# Nanobody design against a Flavobacteriales DUF493 domain-containing protein

Target sequence, which may be one domain of the protein: MTSSQNSEEFYQRFLEKLKISHSWPGMYMFKFIMPTNSSYVDELILIFKDFDINISKKYSSNRKFLSISINIRLDLPEEVIKLYKKTRHFKGLIRL

Starting nanobody (VHH): EVQLVESGGGLVQAGGSLRLSCVASGITVSKRQMAWYRQPPGNERDWVATIYKDKPYYADSVKGRFTVSRDNAKNTLYLQMNSLEPEDTATYYCWDNADDIWGQGTLVTVSS

Modelled complex:
Amino acid sequence: MTSSQNSEEFYQRFLEKLKISHSWPGMYMFKFIMPTNSSYVDELILIFKDFDINISKKYSSNRKFLSISINIRLDLPEEVIKLYKKTRHFKGLIRL
Amino acid sequence: EVQLVESGGGLVQAGGSLRLSCVASGITVSKRQMAWYRQPPGNERDWVATIYKDKPYYADSVKGRFTVSRDNAKNTLYLQMNSLEPEDTATYYCWDNADDIWGQGTLVTVSS
């Protein structure tokens, strides 16, 4: 049994939505939620540094969670999918 | 076709040193964000070090002991590992961020 087929179906549907909801080339915003003390924050941000990005960070009101928003210029919607796939191993990461 | 081939792993006593190499083909290492990851036996893959625009970045667990570097003439990424501890035992992987390409890994075993 493998979850890769379900993941591929999800990404294909997401790709189709990206094609109609955004202009390409264009700007896309990744929004990530994680526990405030997550050890992988620097690693996560480095994944995106090959691109022209703007990053903002916000804490939840009780400071238990950190929100990271990454505005990024991408040429193709497939690049969004590739970037999300690189983040699959981060424990406790919520991708909005 | 992009290929990354790690080498230099082996058995080493605690306190010892080892240098890992990652020879790349199909990309120019000096133009890429490149990284080392490691997977301890029975555990998840952990980030070790990244080199980006000649600036190194390190996980807290290896700072001061490990150095990432590259040799542009040989198109090779290096990881110099000093003051090795048994907890450094893992398979070490080279990674190219842009294409999300991994090497096959090289095993490092640190004995006490």

The site on the target combines helical residues (Asp42, Glu43, Leu46, Ile47, Lys49, Lys85 and Lys86) with loop residues (Ser39, Tyr40, Asp50 and Arg88 through Lys91). It offers a hydrophobic patch bordered by charges of both signs.

All structures and outcomes here are computed by structure prediction, not measured. Numbering is sequential along each chain rather than following an antibody scheme. Each trial makes one change to the current lead, initially the starting nanobody, and is compared with it.

## Trial 1: glutamate in place of Asp100

The binder's Asp100, in CDR3, rests against target Lys86. With glutamate there, predicted affinity is much lower, and no reliable pose emerges. Since the charge is preserved, the extra methylene is the likely problem.

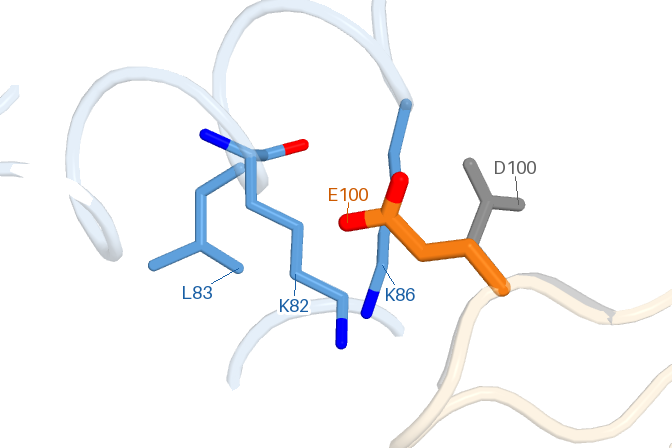
Glutamate in place of Asp100, overlaid on the earlier pose, with the old side chain gray, the new one orange and target Lys82, Leu83 and Lys86 blue. Throughout, dashed lines are the polar contacts of just the one model drawn; the description keeps to bonds found in a majority of the models.

## Trial 2: histidine in place of Tyr57

In CDR2, the binder's Tyr57 lies against target Leu46. Histidine leaves the modelled interface about as good as before, and the change is not kept. The smaller ring still meets Leu46, suggesting that the tyrosine hydroxyl is dispensable.

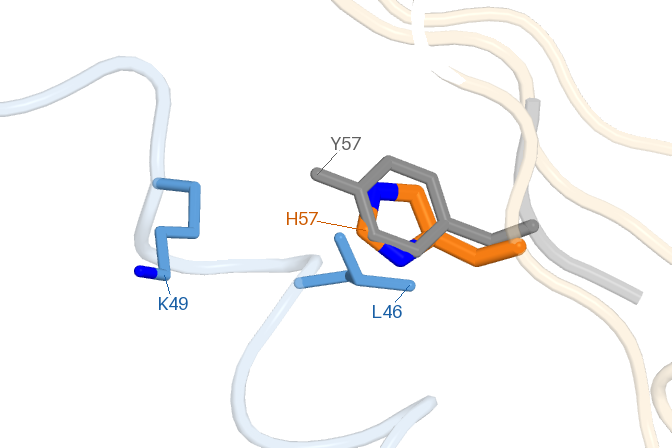
Histidine in place of Tyr57, with target Leu46 and Lys49.

## Trial 3: glutamine in place of Asp100

Glutamine lengthens and neutralizes the binder side chain that touches target Lys86. The change is computed to be strongly unfavorable. The binder's placement becomes uncertain, perhaps because a poorer fit is compounded by lost attraction to the lysine.

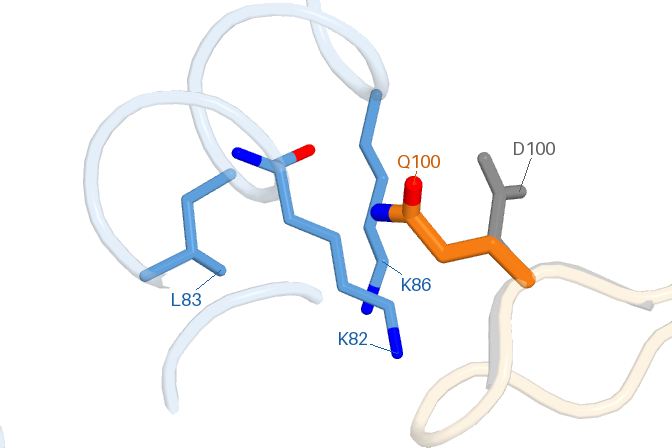
Glutamine in place of Asp100, overlaid on the earlier pose beside target Lys82, Leu83 and Lys86.

## Trial 4: aspartate in place of Asn97

The binder's Asn97, in CDR3, touches target Ile47 and hydrogen-bonds to its backbone, as well as to target Asp50 and Lys86. With aspartate, the modelled interface deteriorates sharply and has no dependable pose. Aspartate lacks the amide's hydrogen-bond donor and would probably repel Asp50.

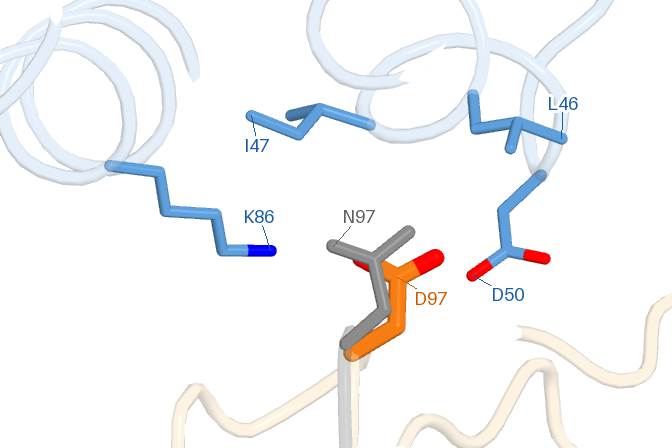
Aspartate in place of Asn97, overlaid on the earlier pose among target Leu46, Ile47, Asp50 and Lys86.

## Trial 5: serine in place of Thr50

The binder's Thr50, in CDR2, sits against target Leu46. Predicted affinity is lower with serine, and the pose is uncertain. Serine keeps the hydroxyl but lacks the methyl group, which may be needed against the leucine.

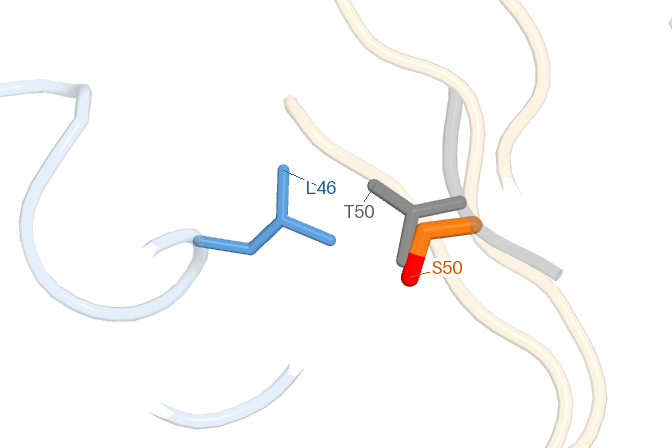
Serine in place of Thr50, with target Leu46.

## Trial 6: isoleucine in place of Asp100

Here a branched hydrocarbon replaces the binder's carboxylate beside target Lys86. The modelled interface deteriorates greatly, leaving no trustworthy pose. A hydrophobic group is probably a poor partner for this lysine-rich surface.

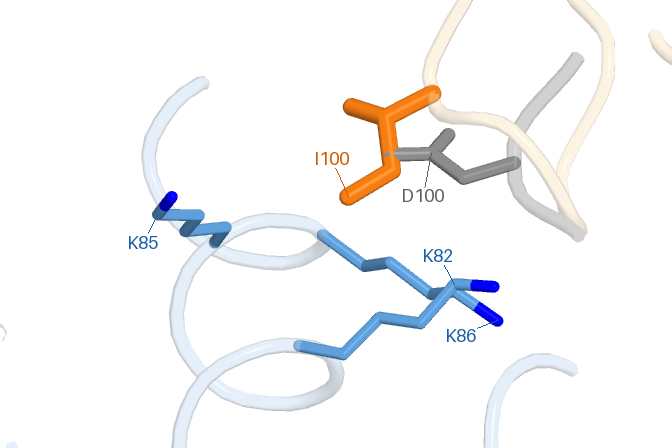
Isoleucine in place of Asp100, with target Lys82, Lys85 and Lys86.

## Trial 7: valine in place of Thr50

Valine has nearly the shape of the binder's Thr50, which contacts target Leu46, but a methyl replaces the hydroxyl. This is computed to be highly unfavorable, and the complex is not reliably placed. Together with serine, it suggests that both threonine groups matter, although the leucine contact does not explain a need for the hydroxyl.

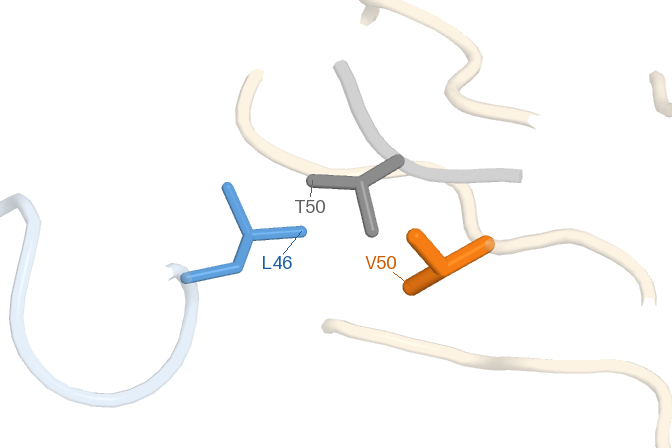
Valine in place of Thr50, with target Leu46.

## Trial 8: serine in place of Asp100

Serine puts a short, neutral, polar group where the binder's aspartate meets target Lys86. Predicted affinity is lower, though by less than with the earlier replacements here. The pose is again doubtful. A small polar group may partly mimic aspartate without supplying its charge.

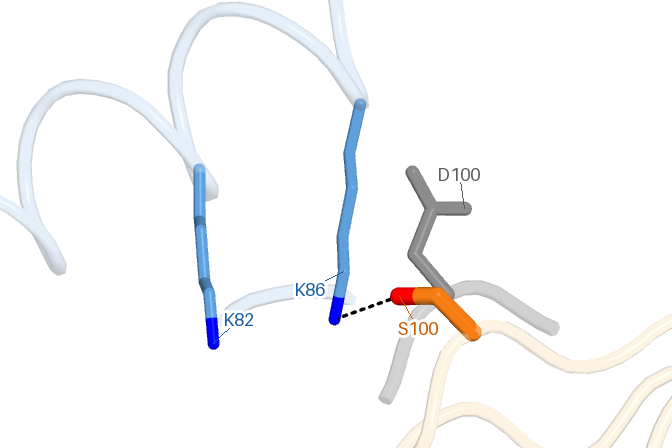
Serine in place of Asp100, with target Lys82 and Lys86.

## Trial 9: arginine in place of Asp99

The binder's Asp99, in CDR3, only grazes target Lys82. Reversing its charge is computed to be roughly neutral, and aspartate stays. The arginine finds no lasting partner on the target, so this position probably contributes little.

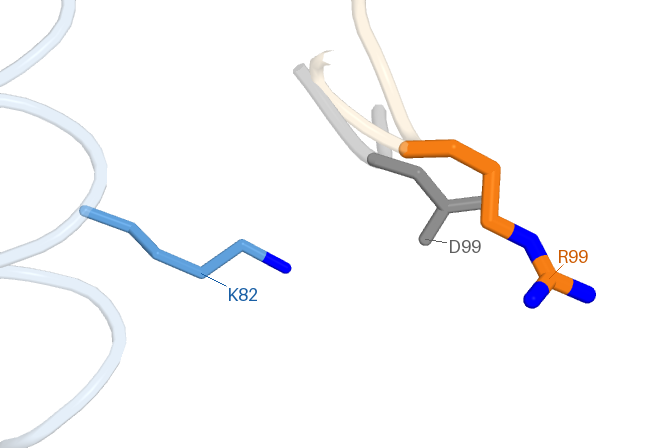
Arginine in place of Asp99, with target Lys82.

## Trial 10: glycine in place of Asp100

Glycine removes the binder side chain that leans on target Lys86. Predicted affinity is far lower, with no convincing pose. Besides losing the contact, the loop may become too flexible. Taken together, the variants suggest that this position needs a side chain both short and acidic.

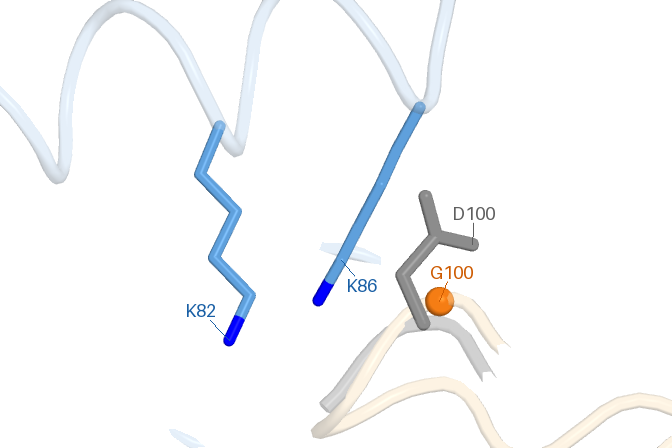
Glycine in place of Asp100, with target Lys82 and Lys86.

## Trial 11: arginine in place of Tyr52

The binder's Tyr52, in CDR2, lies along target Lys49 and hydrogen-bonds to its backbone. With arginine, the modelled interface improves greatly, and this design becomes the current lead.

Arg52 keeps the packing against Lys49 and, instead of the backbone bond, forms a salt bridge with target Asp50. The pose also shifts. Binder Tyr37 gives up its packing on target Glu43 to touch and hydrogen-bond with target His89, while binder Trp47 reaches target Tyr40. Binder Asn97 loses its hydrogen bonds to target Ile47 and Asp50. The new charge pair likely drives the gain, though the rearrangement may share in it.

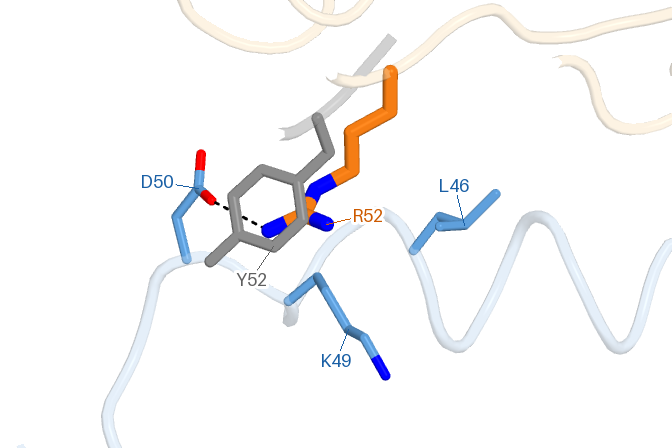
Arginine in place of Tyr52, with target Leu46, Lys49 and Asp50.

## Trial 12: aspartate in place of Thr28

The binder's Thr28, in CDR1, has no persistent contact with the target. Predicted affinity is higher with aspartate, so it joins Arg52 in the current lead. Asp28 makes no lasting contact either. Elsewhere, binder Tyr37 loses its contacts with target His89, and binder Trp47 leaves target Asp42. The contacts do not explain the gain.

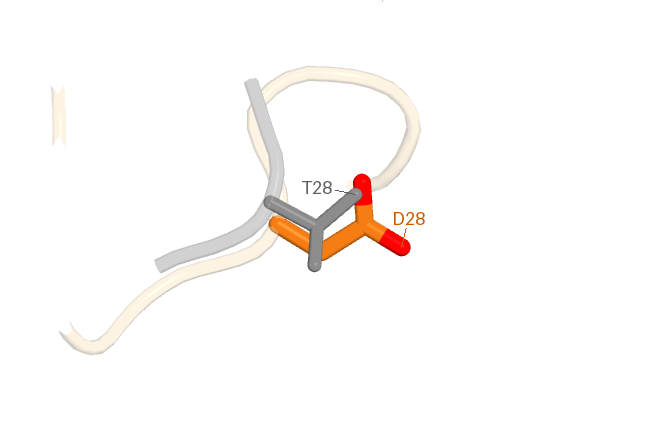
Aspartate in place of Thr28, with no target residue near enough to draw.

## Trial 13: threonine in place of Arg52

The binder's Arg52 runs alongside target Lys49 and pairs with target Asp50. Threonine is computed to be very unfavorable, and the pose becomes unreliable. Short and uncharged, it probably supplies neither the packing that tyrosine and arginine share nor arginine's salt bridge.

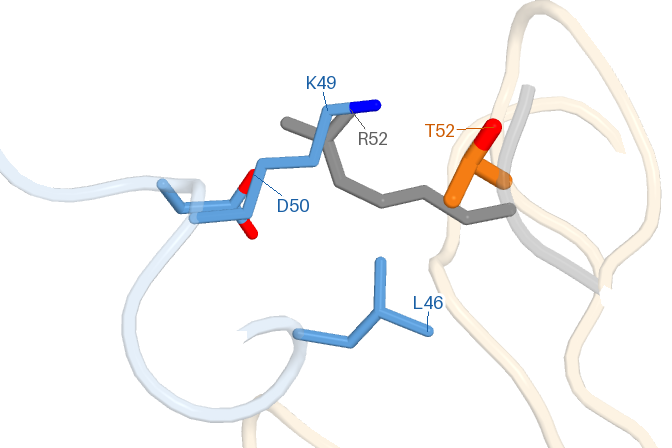
Threonine in place of Arg52, with target Leu46, Lys49 and Asp50.

## Trial 14: arginine in place of Tyr57

Arginine replaces the binder's ring on target Leu46 with a flexible, charged chain. The modelled interface deteriorates severely, and no clear pose remains. Unlike histidine, arginine has no ring, which may be what the leucine requires.

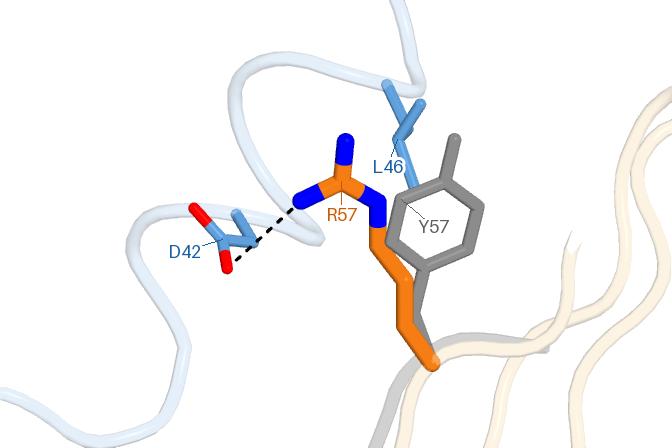
Arginine in place of Tyr57, with target Asp42 and Leu46.

## Trial 15: methionine in place of Ala59

The binder's Ala59, in CDR2, just brushes target Ser39. Methionine is computed to be favorable and enters the current lead alongside Asp28 and Arg52. Met59 settles against Ser39, probably filling space that alanine leaves empty. The gain comes despite the loss of a salt bridge between binder Asp46 and target Lys91.

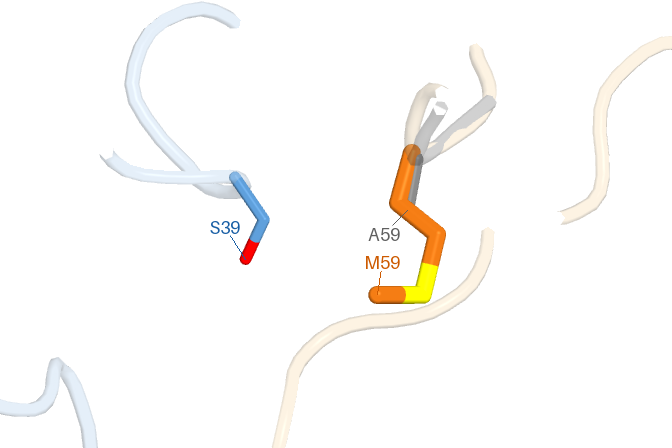
Methionine in place of Ala59, with target Ser39.

## Trial 16: tryptophan in place of Met59

Tryptophan enlarges the binder side chain resting on target Ser39. Predicted affinity is lower, and methionine stays. Trp59 still contacts Ser39, but its bulky, rigid ring probably fits less well than a flexible chain.

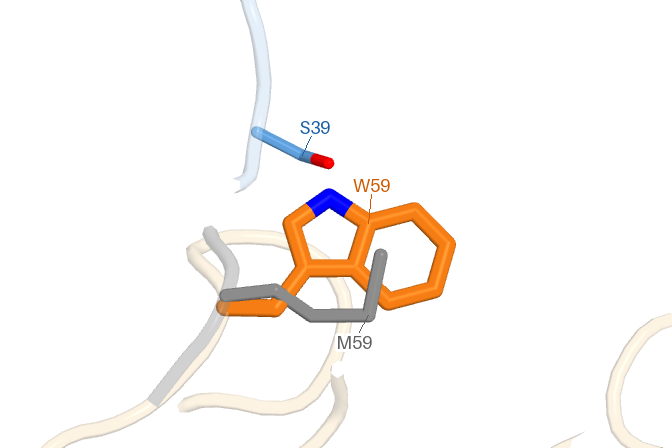
Tryptophan in place of Met59, with target Ser39.

## Trial 17: glutamine in place of Tyr57

Glutamine puts a neutral amide where the binder's tyrosine covers target Leu46. Predicted affinity is much lower, and the binder has no well-defined placement. With both glutamine and arginine costly, loss of the ring is a likelier cause than charge alone.

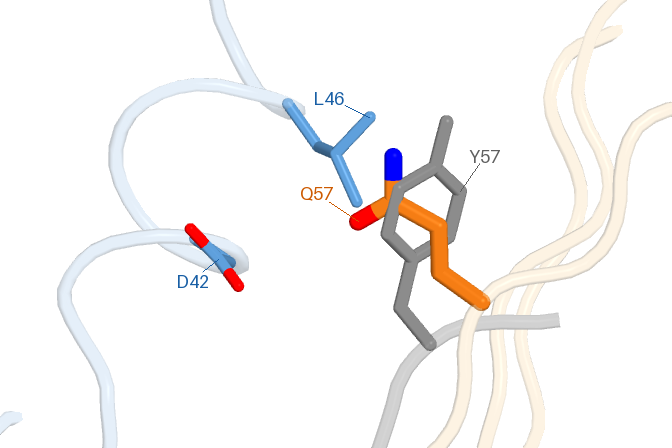
Glutamine in place of Tyr57, with target Asp42 and Leu46.

## The resulting design

The best design carries aspartate in place of Thr28, arginine in place of Tyr52 and methionine in place of Ala59. Its predicted affinity is far higher than that of the start, and its interface is modelled with confidence.

Its sequence: EVQLVESGGGLVQAGGSLRLSCVASGIDVSKRQMAWYRQPPGNERDWVATIRKDKPYYMDSVKGRFTVSRDNAKNTLYLQMNSLEPEDTATYYCWDNADDIWGQGTLVTVSS

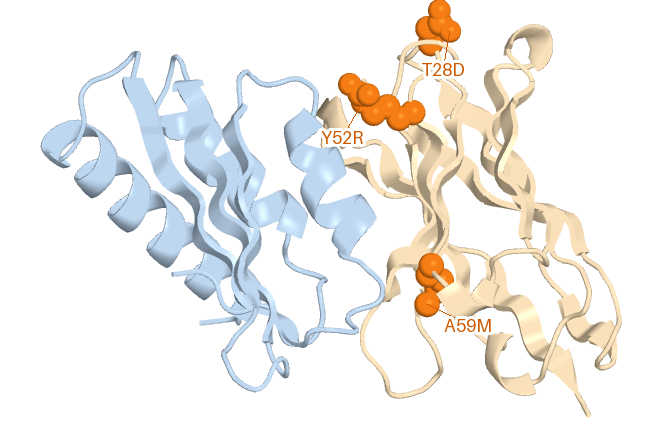
The whole complex, with the target pale blue, the binder pale orange and the changed side chains as orange spheres.

## What this target wants from a binder

The predictions favor covering target Leu46 with binder Gln33, Thr50 and a ring at position 57. Tyrosine serves there, as does histidine in the starting design. In the best design, Thr50 also hydrogen-bonds to target Glu43, which may explain the value of its hydroxyl.

At the charged borders, they favor arginine at binder position 52, reaching target Asp50, and aspartate at 100, which touches target Lys86 and, in the best design, forms a salt bridge with target Arg88. Binder Asn97 holds Lys86 through a backbone hydrogen bond. Methionine at binder position 59 suits target Ser39, and aspartate at 28 is favored for no evident reason.

The rest of the modelled interface is untested by changes. Binder Trp47 meets target Ser39, Tyr40 and Glu43, and binder Trp95 meets target Ile47 and Lys86. Binder Tyr37 rests on target Phe90, and binder Arg45 and Trp102 on target His89.

On the binder, the predictions argue against serine or valine at 50, threonine at 52, arginine or glutamine at 57, tryptophan at 59, aspartate at 97, and every replacement tried for Asp100, even glutamate.